Q: How does an antibody grip a largely helical surface where acidic side chains crowd around a few hydrophobic ones? That is the problem at this site on a bacterial nucleotidyltransferase family protein.

The target is: MNLMKILQNKKEEILSIAQSHGAISLRLFGSLARGDDHPESDIDFLVEMEPGRSLLDLIAMKHEIEDLIHKKVDVLTEQALSPYIRKDVLRDSIAL

The starting Fv is: VH: EVKLVESEGGLVQPGSSMKFSCTASGFRFKVRDMAWVRQVPGKGLEWVANIGGLSGGTDYLDSLKSRFIISRDNAKNILYLQMSSLKSEDTATYYCARLSVSGAFEYWGQGTTLTVSS VL: DIVMTQSQKFMSTSVGDRVSVTCKASQNIDDDLAWYQQKPGQSPKALIYSASERFSGVPDRFTGSGSGTDFTLTINNVQSEDLAYFCQQSYDDQLTFGGGTKLEIK

Backbone model:
């Protein structure tokens, strides 16, 4: 099963998990967002977090989504992106 | 720790109805697909039904879909199996299970025994 | 329905051995296969999903292989106790299990 199909099948569950850990929005970026992913690609999420959330919320979100879909996941905020790539990532990101 | 605890089993007569419950803890129940699997004495395992987390969509073993109803209460973290028109061949240990996206049963309760005796 | 056949119902072995448990599907199921272990008096425990992927916490002495119709669970360094192993397909909407293979430890 390809990565985008997995995400589409579990979209509501992924969004519910993210929301429970304080996510205001959740977007895809990286190879999956560009359409050049392969079966072993990580799934990269860009998240906007409500105020007062910590790195522990991101770690919990990552682990819970990985446990749900059995695929490696990275979860980053805009602030965690390198300044050198931030504009490109934001431009190319797609809504889940 | 993921924990699944089935309600107490029983001995019933053919034609009776019975309802099992399964209380889940240690994970976010409402986002996980859940299932019932049974083990007939001296035989292998048989899948009974599954139910989607947020979708609530159900699938059944074709031979059981007229008599068995799977349901869930996401507010209470309880999975149910309603069984009607019970037959002797429904005698089995019934397991509550968490279903993975790959279609595997990744966590199992300790099981509860239904005996349907004539 | 897709019939899952485990042709060896019983297998004799010794602690420390390498054992291979086989499972055959009546049609192609790609890699949509799981393996379970069941100890006497206990519920099943998931070992392998997607034919070859170990669930978290499963020791690497358990190795799944195969695709299509022929699948193998290889158990290195067999441990003491009577154990049963079941395969299960998830290719279609009627999930089915193999009949099981019981290891008899000498």
């Amino acid at each position: 099963m390809n990565l985008m199909k997995i995400l589409q099948n579990k979209k509501e569950e992924i969004l519910s998990i993210a929301q429970s850990h304080g996510a205001i929005s959740l977007r895809l970026f990286g190879s999956l967002a560009r359409g050049d992913d392969h079966p072993e690609s990580d799934i990269d999420f860009l998240v906007e977090m409500e105020p007062g959330r910590s790195l522990l919320d991101l770690i919990a979100m990552k682990h819970e989504i990985e446990d749900l879909i059995h695929k490696k996941v990275d979860v980053l905020t805009e602030q965690a992106l390198s300044p050198y790539i931030r504009k490109d990532v934001l431009r190319d990101s797609i809504a889940l | 720790e993921v924990k699944l605890v089935e309600s107490e089993g029983g001995l019933v007569q053919p034609g009776s109805s019975m309802k099992f419950s399964c209380t889940a803890s240690g994970f976010r129940f409402k986002v996980r697909d859940m299932a019932w699997v049974r083990q007939v004495p001296g035989k292998g395992l048989e899948w009974v039904a599954n139910i989607g987390g947020l979708s609530g969509g159900t699938d059944y073993l074709d031979s059981l879909k007229s008599r068995f109803i799977i349901s869930r209460d996401n507010a209470k973290n309880i999975l149910y199996l309603q069984m009607s028109s019970l037959k002797s061949e429904d005698t089995a240990t019934y397991y509550c299970a968490r279903l993975s996206v790959s279609g595997a049963f990744e966590y199992w309760g300790q099981g509860t025994t239904l005996t349907v005796s004539s | 329905d897709i019939v899952m056949t485990q042709s060896q119902k019983f297998m004799s072995t010794s602690v420390g051995d390498r054992v291979s448990v086989t499972c055959k599907a009546s049609q192609n199921i790609d890699d949509d296969l799981a393996w379970y272990q069941q100890k006497p008096g206990q519920s099943p425990k998931a070992l392998i999903y997607s034919a070859s992927e170990r669930f978290s916490g499963v020791p690497d002495r358990f190795t799944g292989s195969g695709s299509g119709t022929d699948f193998t669970l290889t158990i290195n360094n067999v441990q003491s106790e009577d154990l049963a192993y079941f395969c299960q397909q998830s290719y279609d909407d009627q999930l089915t299990f193999g009949g099981g293979t019981k290891l008899e430890i000498k």

A: It has to compensate for the water those charges lose on binding. Every structure and binding effect described here comes from prediction rather than measurement. Numbering is sequential along each chain, and binder residues carry VH or VL.

Q: The first mutant combines VH R28Y, V31A and S100N. What happens?

A: VH R28 salt-bridges target E64 and hydrogen-bonds to S20 and H21, VH V31 rests on target E13 and I17, and VH S100 grazes target H70. Predicted affinity falls sharply. No reliable pose emerges, and the blame cannot be divided.

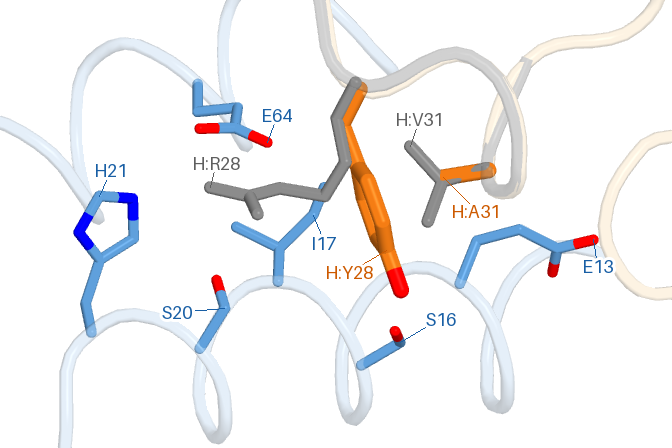
VH R28Y and V31A are overlaid on the earlier pose near target E13, I17, S20, H21 and E64, with old side chains gray, new ones orange and target residues blue. Each close-up shows one of several predicted models, with close polar atoms joined by dashes; a bond that most other predictions lack is treated as absent in the text.

Q: What about VH V31P and E106S with VL Y49L?

A: Besides the VH V31 packing, this alters two partners of target H70: VH E106 hydrogen-bonds to it, and VL Y49 lies against it. Again predicted affinity falls steeply, with no dependable structure to explain why.

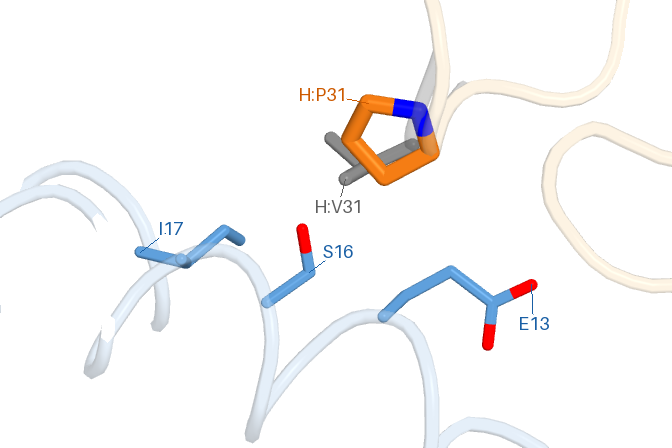
VH V31P is overlaid on the earlier pose beside target E13, S16 and I17.

Q: And VL E53Y alone?

A: This CDR-L2 glutamate has no stable target contact. Predicted affinity rises, making this the running best. The tyrosine hydrogen-bonds to target E40, while VH R28 loses its bond to target H21. A neutral donor probably suits E40 better than another acid does.

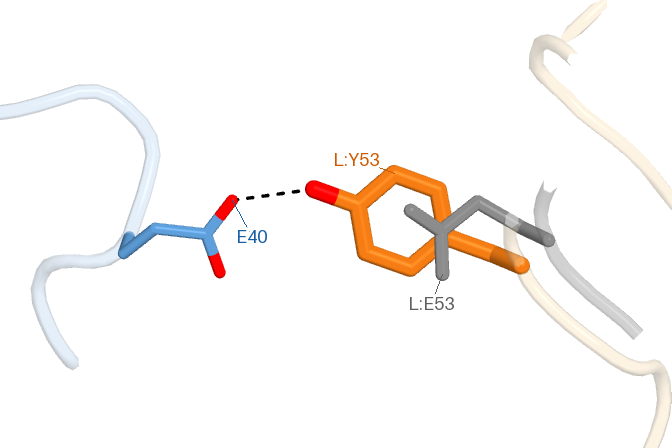
VL E53Y is shown with target E40.

Q: What do VH L54S and S102W do with VL Y49T?

A: VH L54 in CDR-H2 lies against target E12 and E13, while VH S102 brushes target H70 and VL Y49 rests on it. There is a large fall in predicted affinity. The tryptophan reaches target M1, I6, H70 and K71 and bonds to the I69 backbone. The serine's backbone bonds to target E13, but E12 packing disappears, and the threonine has no lasting contact. The losses may outweigh the gains.

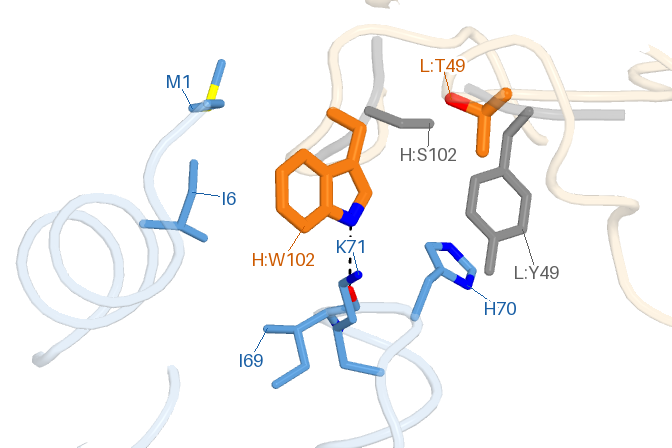
VH S102W and VL Y49T appear with target M1, I6, I69, H70 and K71.

Q: How does VH V101K fare?

A: This CDR-H3 valine sits against target I69. Predicted affinity falls far, and the pose is uncertain. A long, charged side chain probably fits poorly on a hydrophobic spot near target K10.

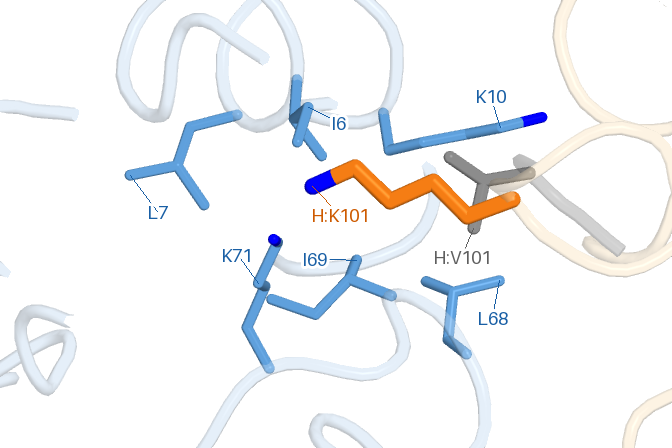
VH V101K is overlaid on the earlier pose among target I6, K10, L68 and I69.

Q: And VH V101P with VL Y49E and Y53F?

A: The original residues contact target I69, H70 and E40, respectively. Predicted affinity falls heavily, without a trustworthy pose. Phenylalanine lacks the hydroxyl for bonding to E40, but any of these mutations could be responsible.

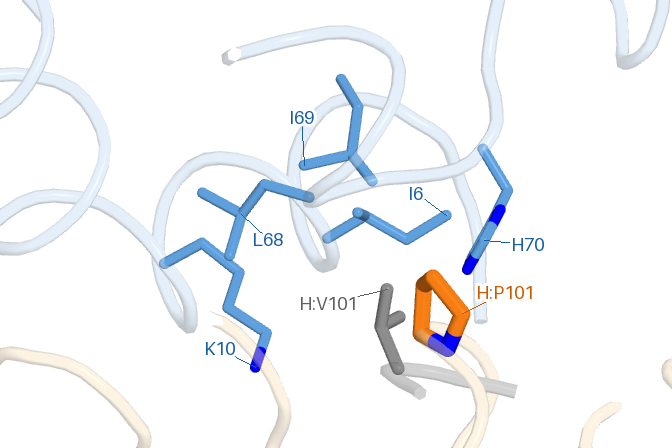
VH V101P is shown near target K10, L68, I69 and H70.

Q: What comes of VH R28K and S55P with VL F55Y?

A: VH R28 engages target S20 and E64, VH S55 skims target E13, and VL F55 leans on target H70. The fall in predicted affinity is large. With the placement unresolved, contacts offer no explanation.

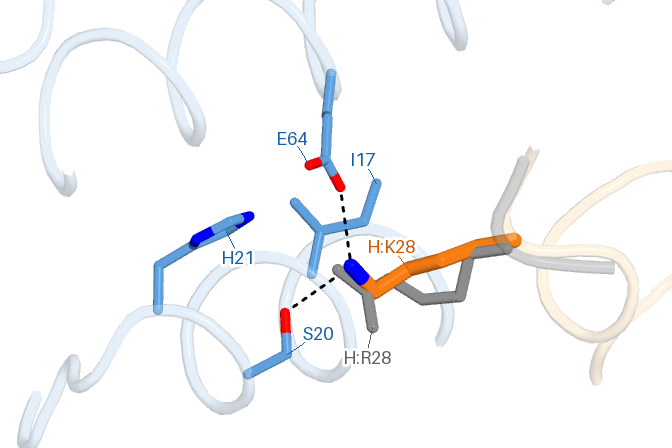
VH R28K appears beside target I17, S20, H21 and E64.

Q: What about VH R32V?

A: This CDR-H1 arginine salt-bridges target D67, bonds to its backbone, and lies across D67 and L68. Predicted affinity falls sharply, and no convincing pose remains. Valine may be too short to cover those residues.

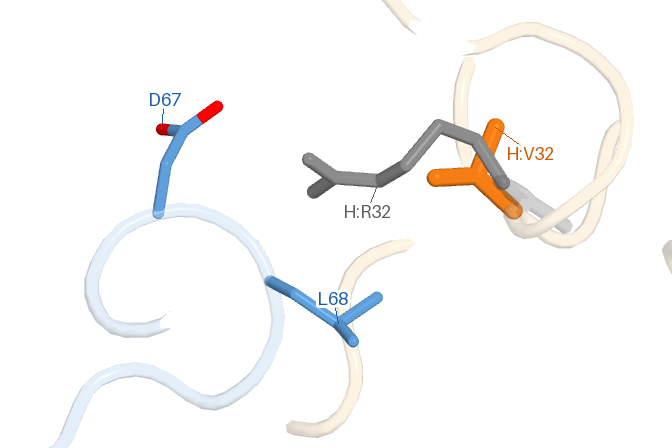
VH R32V is overlaid on the earlier pose by target D67 and L68.

Q: And VL Y49Q with F55N?

A: Both rings rest against target H70. Predicted affinity falls. The glutamine only grazes H70 and the asparagine makes no stable contact. VL Y53 now touches H70, apparently without making up for the lost aromatic packing.

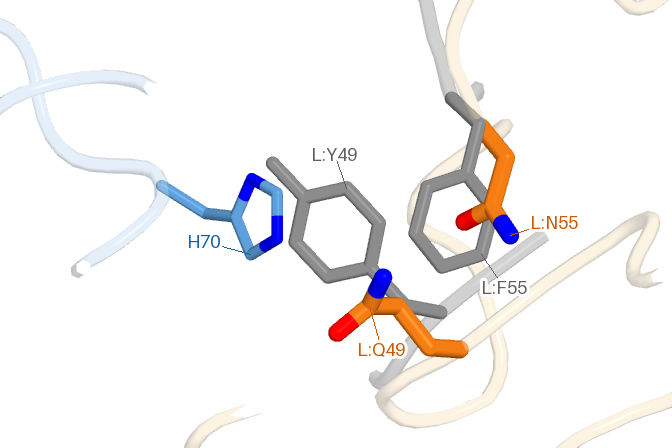
VL Y49Q and F55N are shown with target H70.

Q: What does VH S55N do?

A: The serine only skims target E13. With asparagine, predicted affinity falls. That marginal contact disappears, which hardly explains the result.

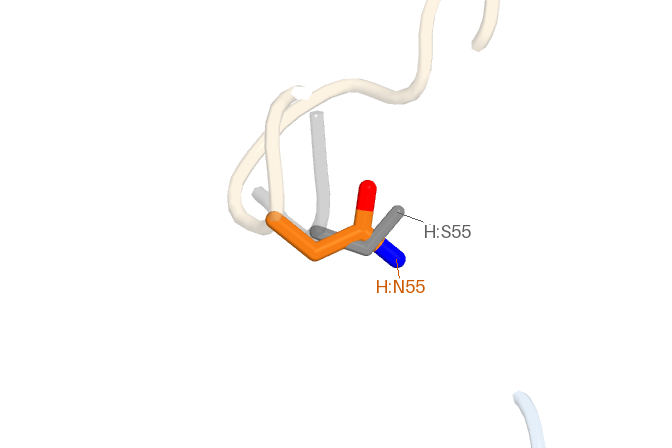
VH S55N is shown with no target residue close enough to draw.

Q: How about VH R32H with G57D?

A: VH R32 holds target D67 and L68, while VH G57 in CDR-H2 has no regular partner. Predicted affinity rises, and both mutations join VL E53Y in the running best. Histidine keeps the packing without the salt bridge or backbone bond, and the aspartate makes no stable contact. VH R28 regains target H21, and VH E106 now sits near the like-charged target D67. Given the valine result, coverage may matter more than charge here, though neither mutation is tested alone.

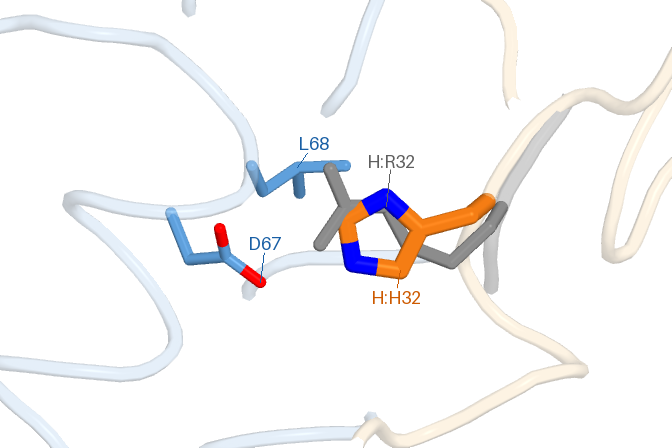
VH R32H appears with target D67 and L68.

Q: And VH F27K?

A: This CDR-H1 phenylalanine just brushes target D67. Predicted affinity falls steeply. The lysine grazes target E64, and neighboring contacts even increase, so the interface gives no clear reason. The ring may support the loop's shape.

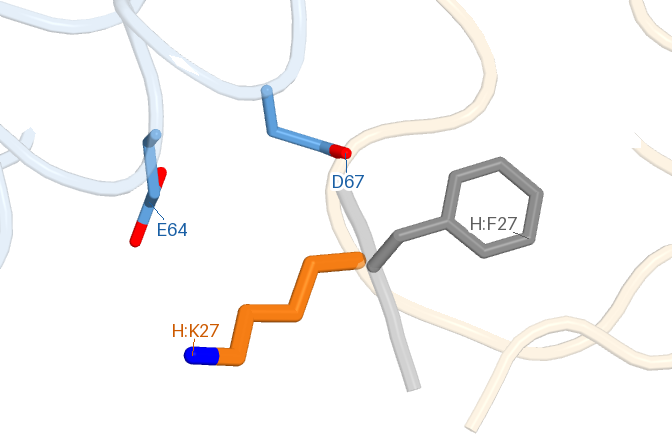
VH F27K is shown near target E64 and D67.

Q: What happens with VH S100P and V101T plus VL Y53R?

A: VH S100 grazes target H70, VH V101 rests on target K10 and I69, and VL Y53 bonds to target E40. Predicted affinity falls a long way. Yet proline packs against H70, threonine adds a bond to the I69 backbone, and arginine salt-bridges E40. Loop strain or the cost of burying polar groups might explain what these contacts cannot.

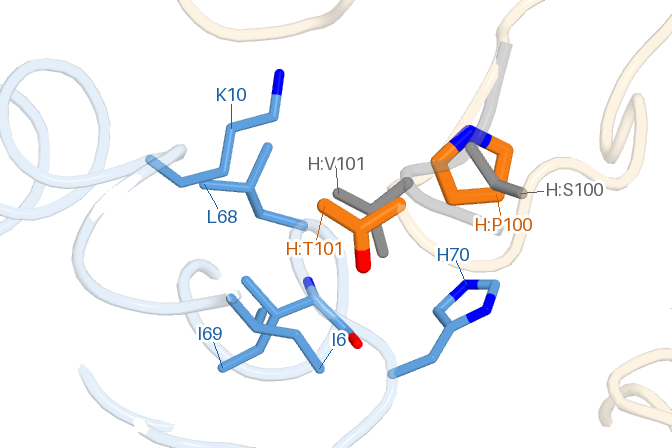
VH V101T and S100P appear among target K10, L68, I69 and H70.

Q: And VH R28V and E106L with VL Q94P?

A: VH R28 engages target S20, H21 and E64. VH E106 bonds to target H70 near D67, and VL Q94 in CDR-L3 has no lasting contact. Predicted affinity rises, so all three enter the running best. Valine rests on E64 and leucine on H70, which VL Y49 and F55 no longer pack against. VH R98 gains a bond to the target D67 backbone. Relief of repulsion near D67 is a plausible reason, but the credit belongs to the set.

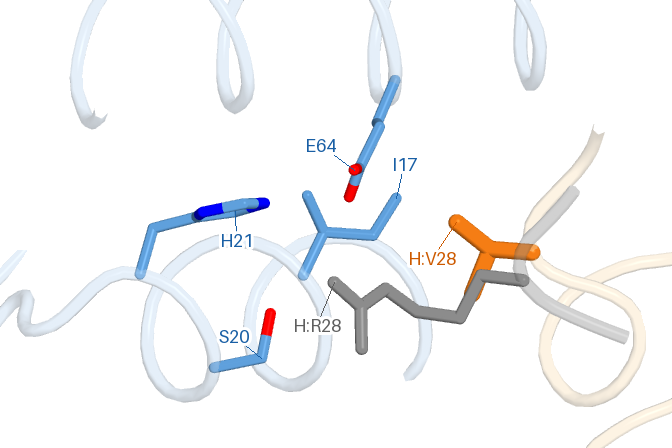
VH R28V is shown with target I17, S20, H21 and E64.

Q: What about VH S100L?

A: The serine lightly touches target H70. Predicted affinity falls sharply. The new leucine packs against H70 while VH L106 loses that contact, suggesting that the two compete for space.

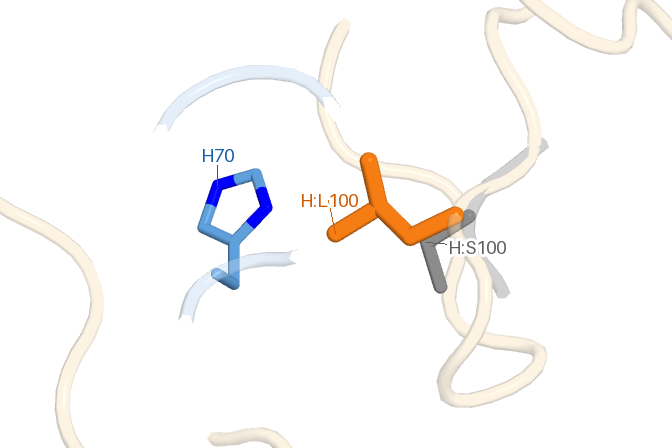
VH S100L appears beside target H70.

Q: Which design is best overall?

A: The one carrying VH R28V, R32H, G57D and E106L with VL E53Y and Q94P. Its predicted affinity is far above the start's, and its interface is confidently modelled.

Its sequence is: VH: EVKLVESEGGLVQPGSSMKFSCTASGFVFKVHDMAWVRQVPGKGLEWVANIGGLSGDTDYLDSLKSRFIISRDNAKNILYLQMSSLKSEDTATYYCARLSVSGAFLYWGQGTTLTVSS VL: DIVMTQSQKFMSTSVGDRVSVTCKASQNIDDDLAWYQQKPGQSPKALIYSASYRFSGVPDRFTGSGSGTDFTLTINNVQSEDLAYFCQQSYDDPLTFGGGTKLEIK

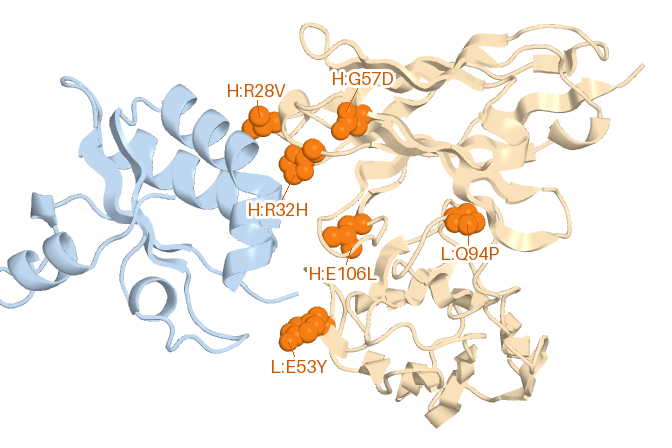
The final complex shows the target pale blue, the binder pale orange, and side chains that differ from the start as orange spheres.

Q: What does this target want from a binder?

A: The predictions favor nonpolar packing with a few well-placed polar partners. VH V28, V31 and L54 cover target E64, E13, I17 and E12, VH V101 meets target K10 and I69, and VH L106 meets target H70. VH 32 appears to need enough reach to cover target D67 and L68, which histidine supplies. VH D33 and R98 pair with target K10 and D67, respectively, and VL Y53 offers target E40 a hydrogen bond.

They disfavor an acid at VL 53, lysine at VH 27 or 101, valine at VH 32, asparagine at VH 55 and extra bulk at VH 100. Keeping VL Y49 and F55 looks prudent, although they are only changed in combinations. Extra contacts alone do not ensure higher predicted affinity.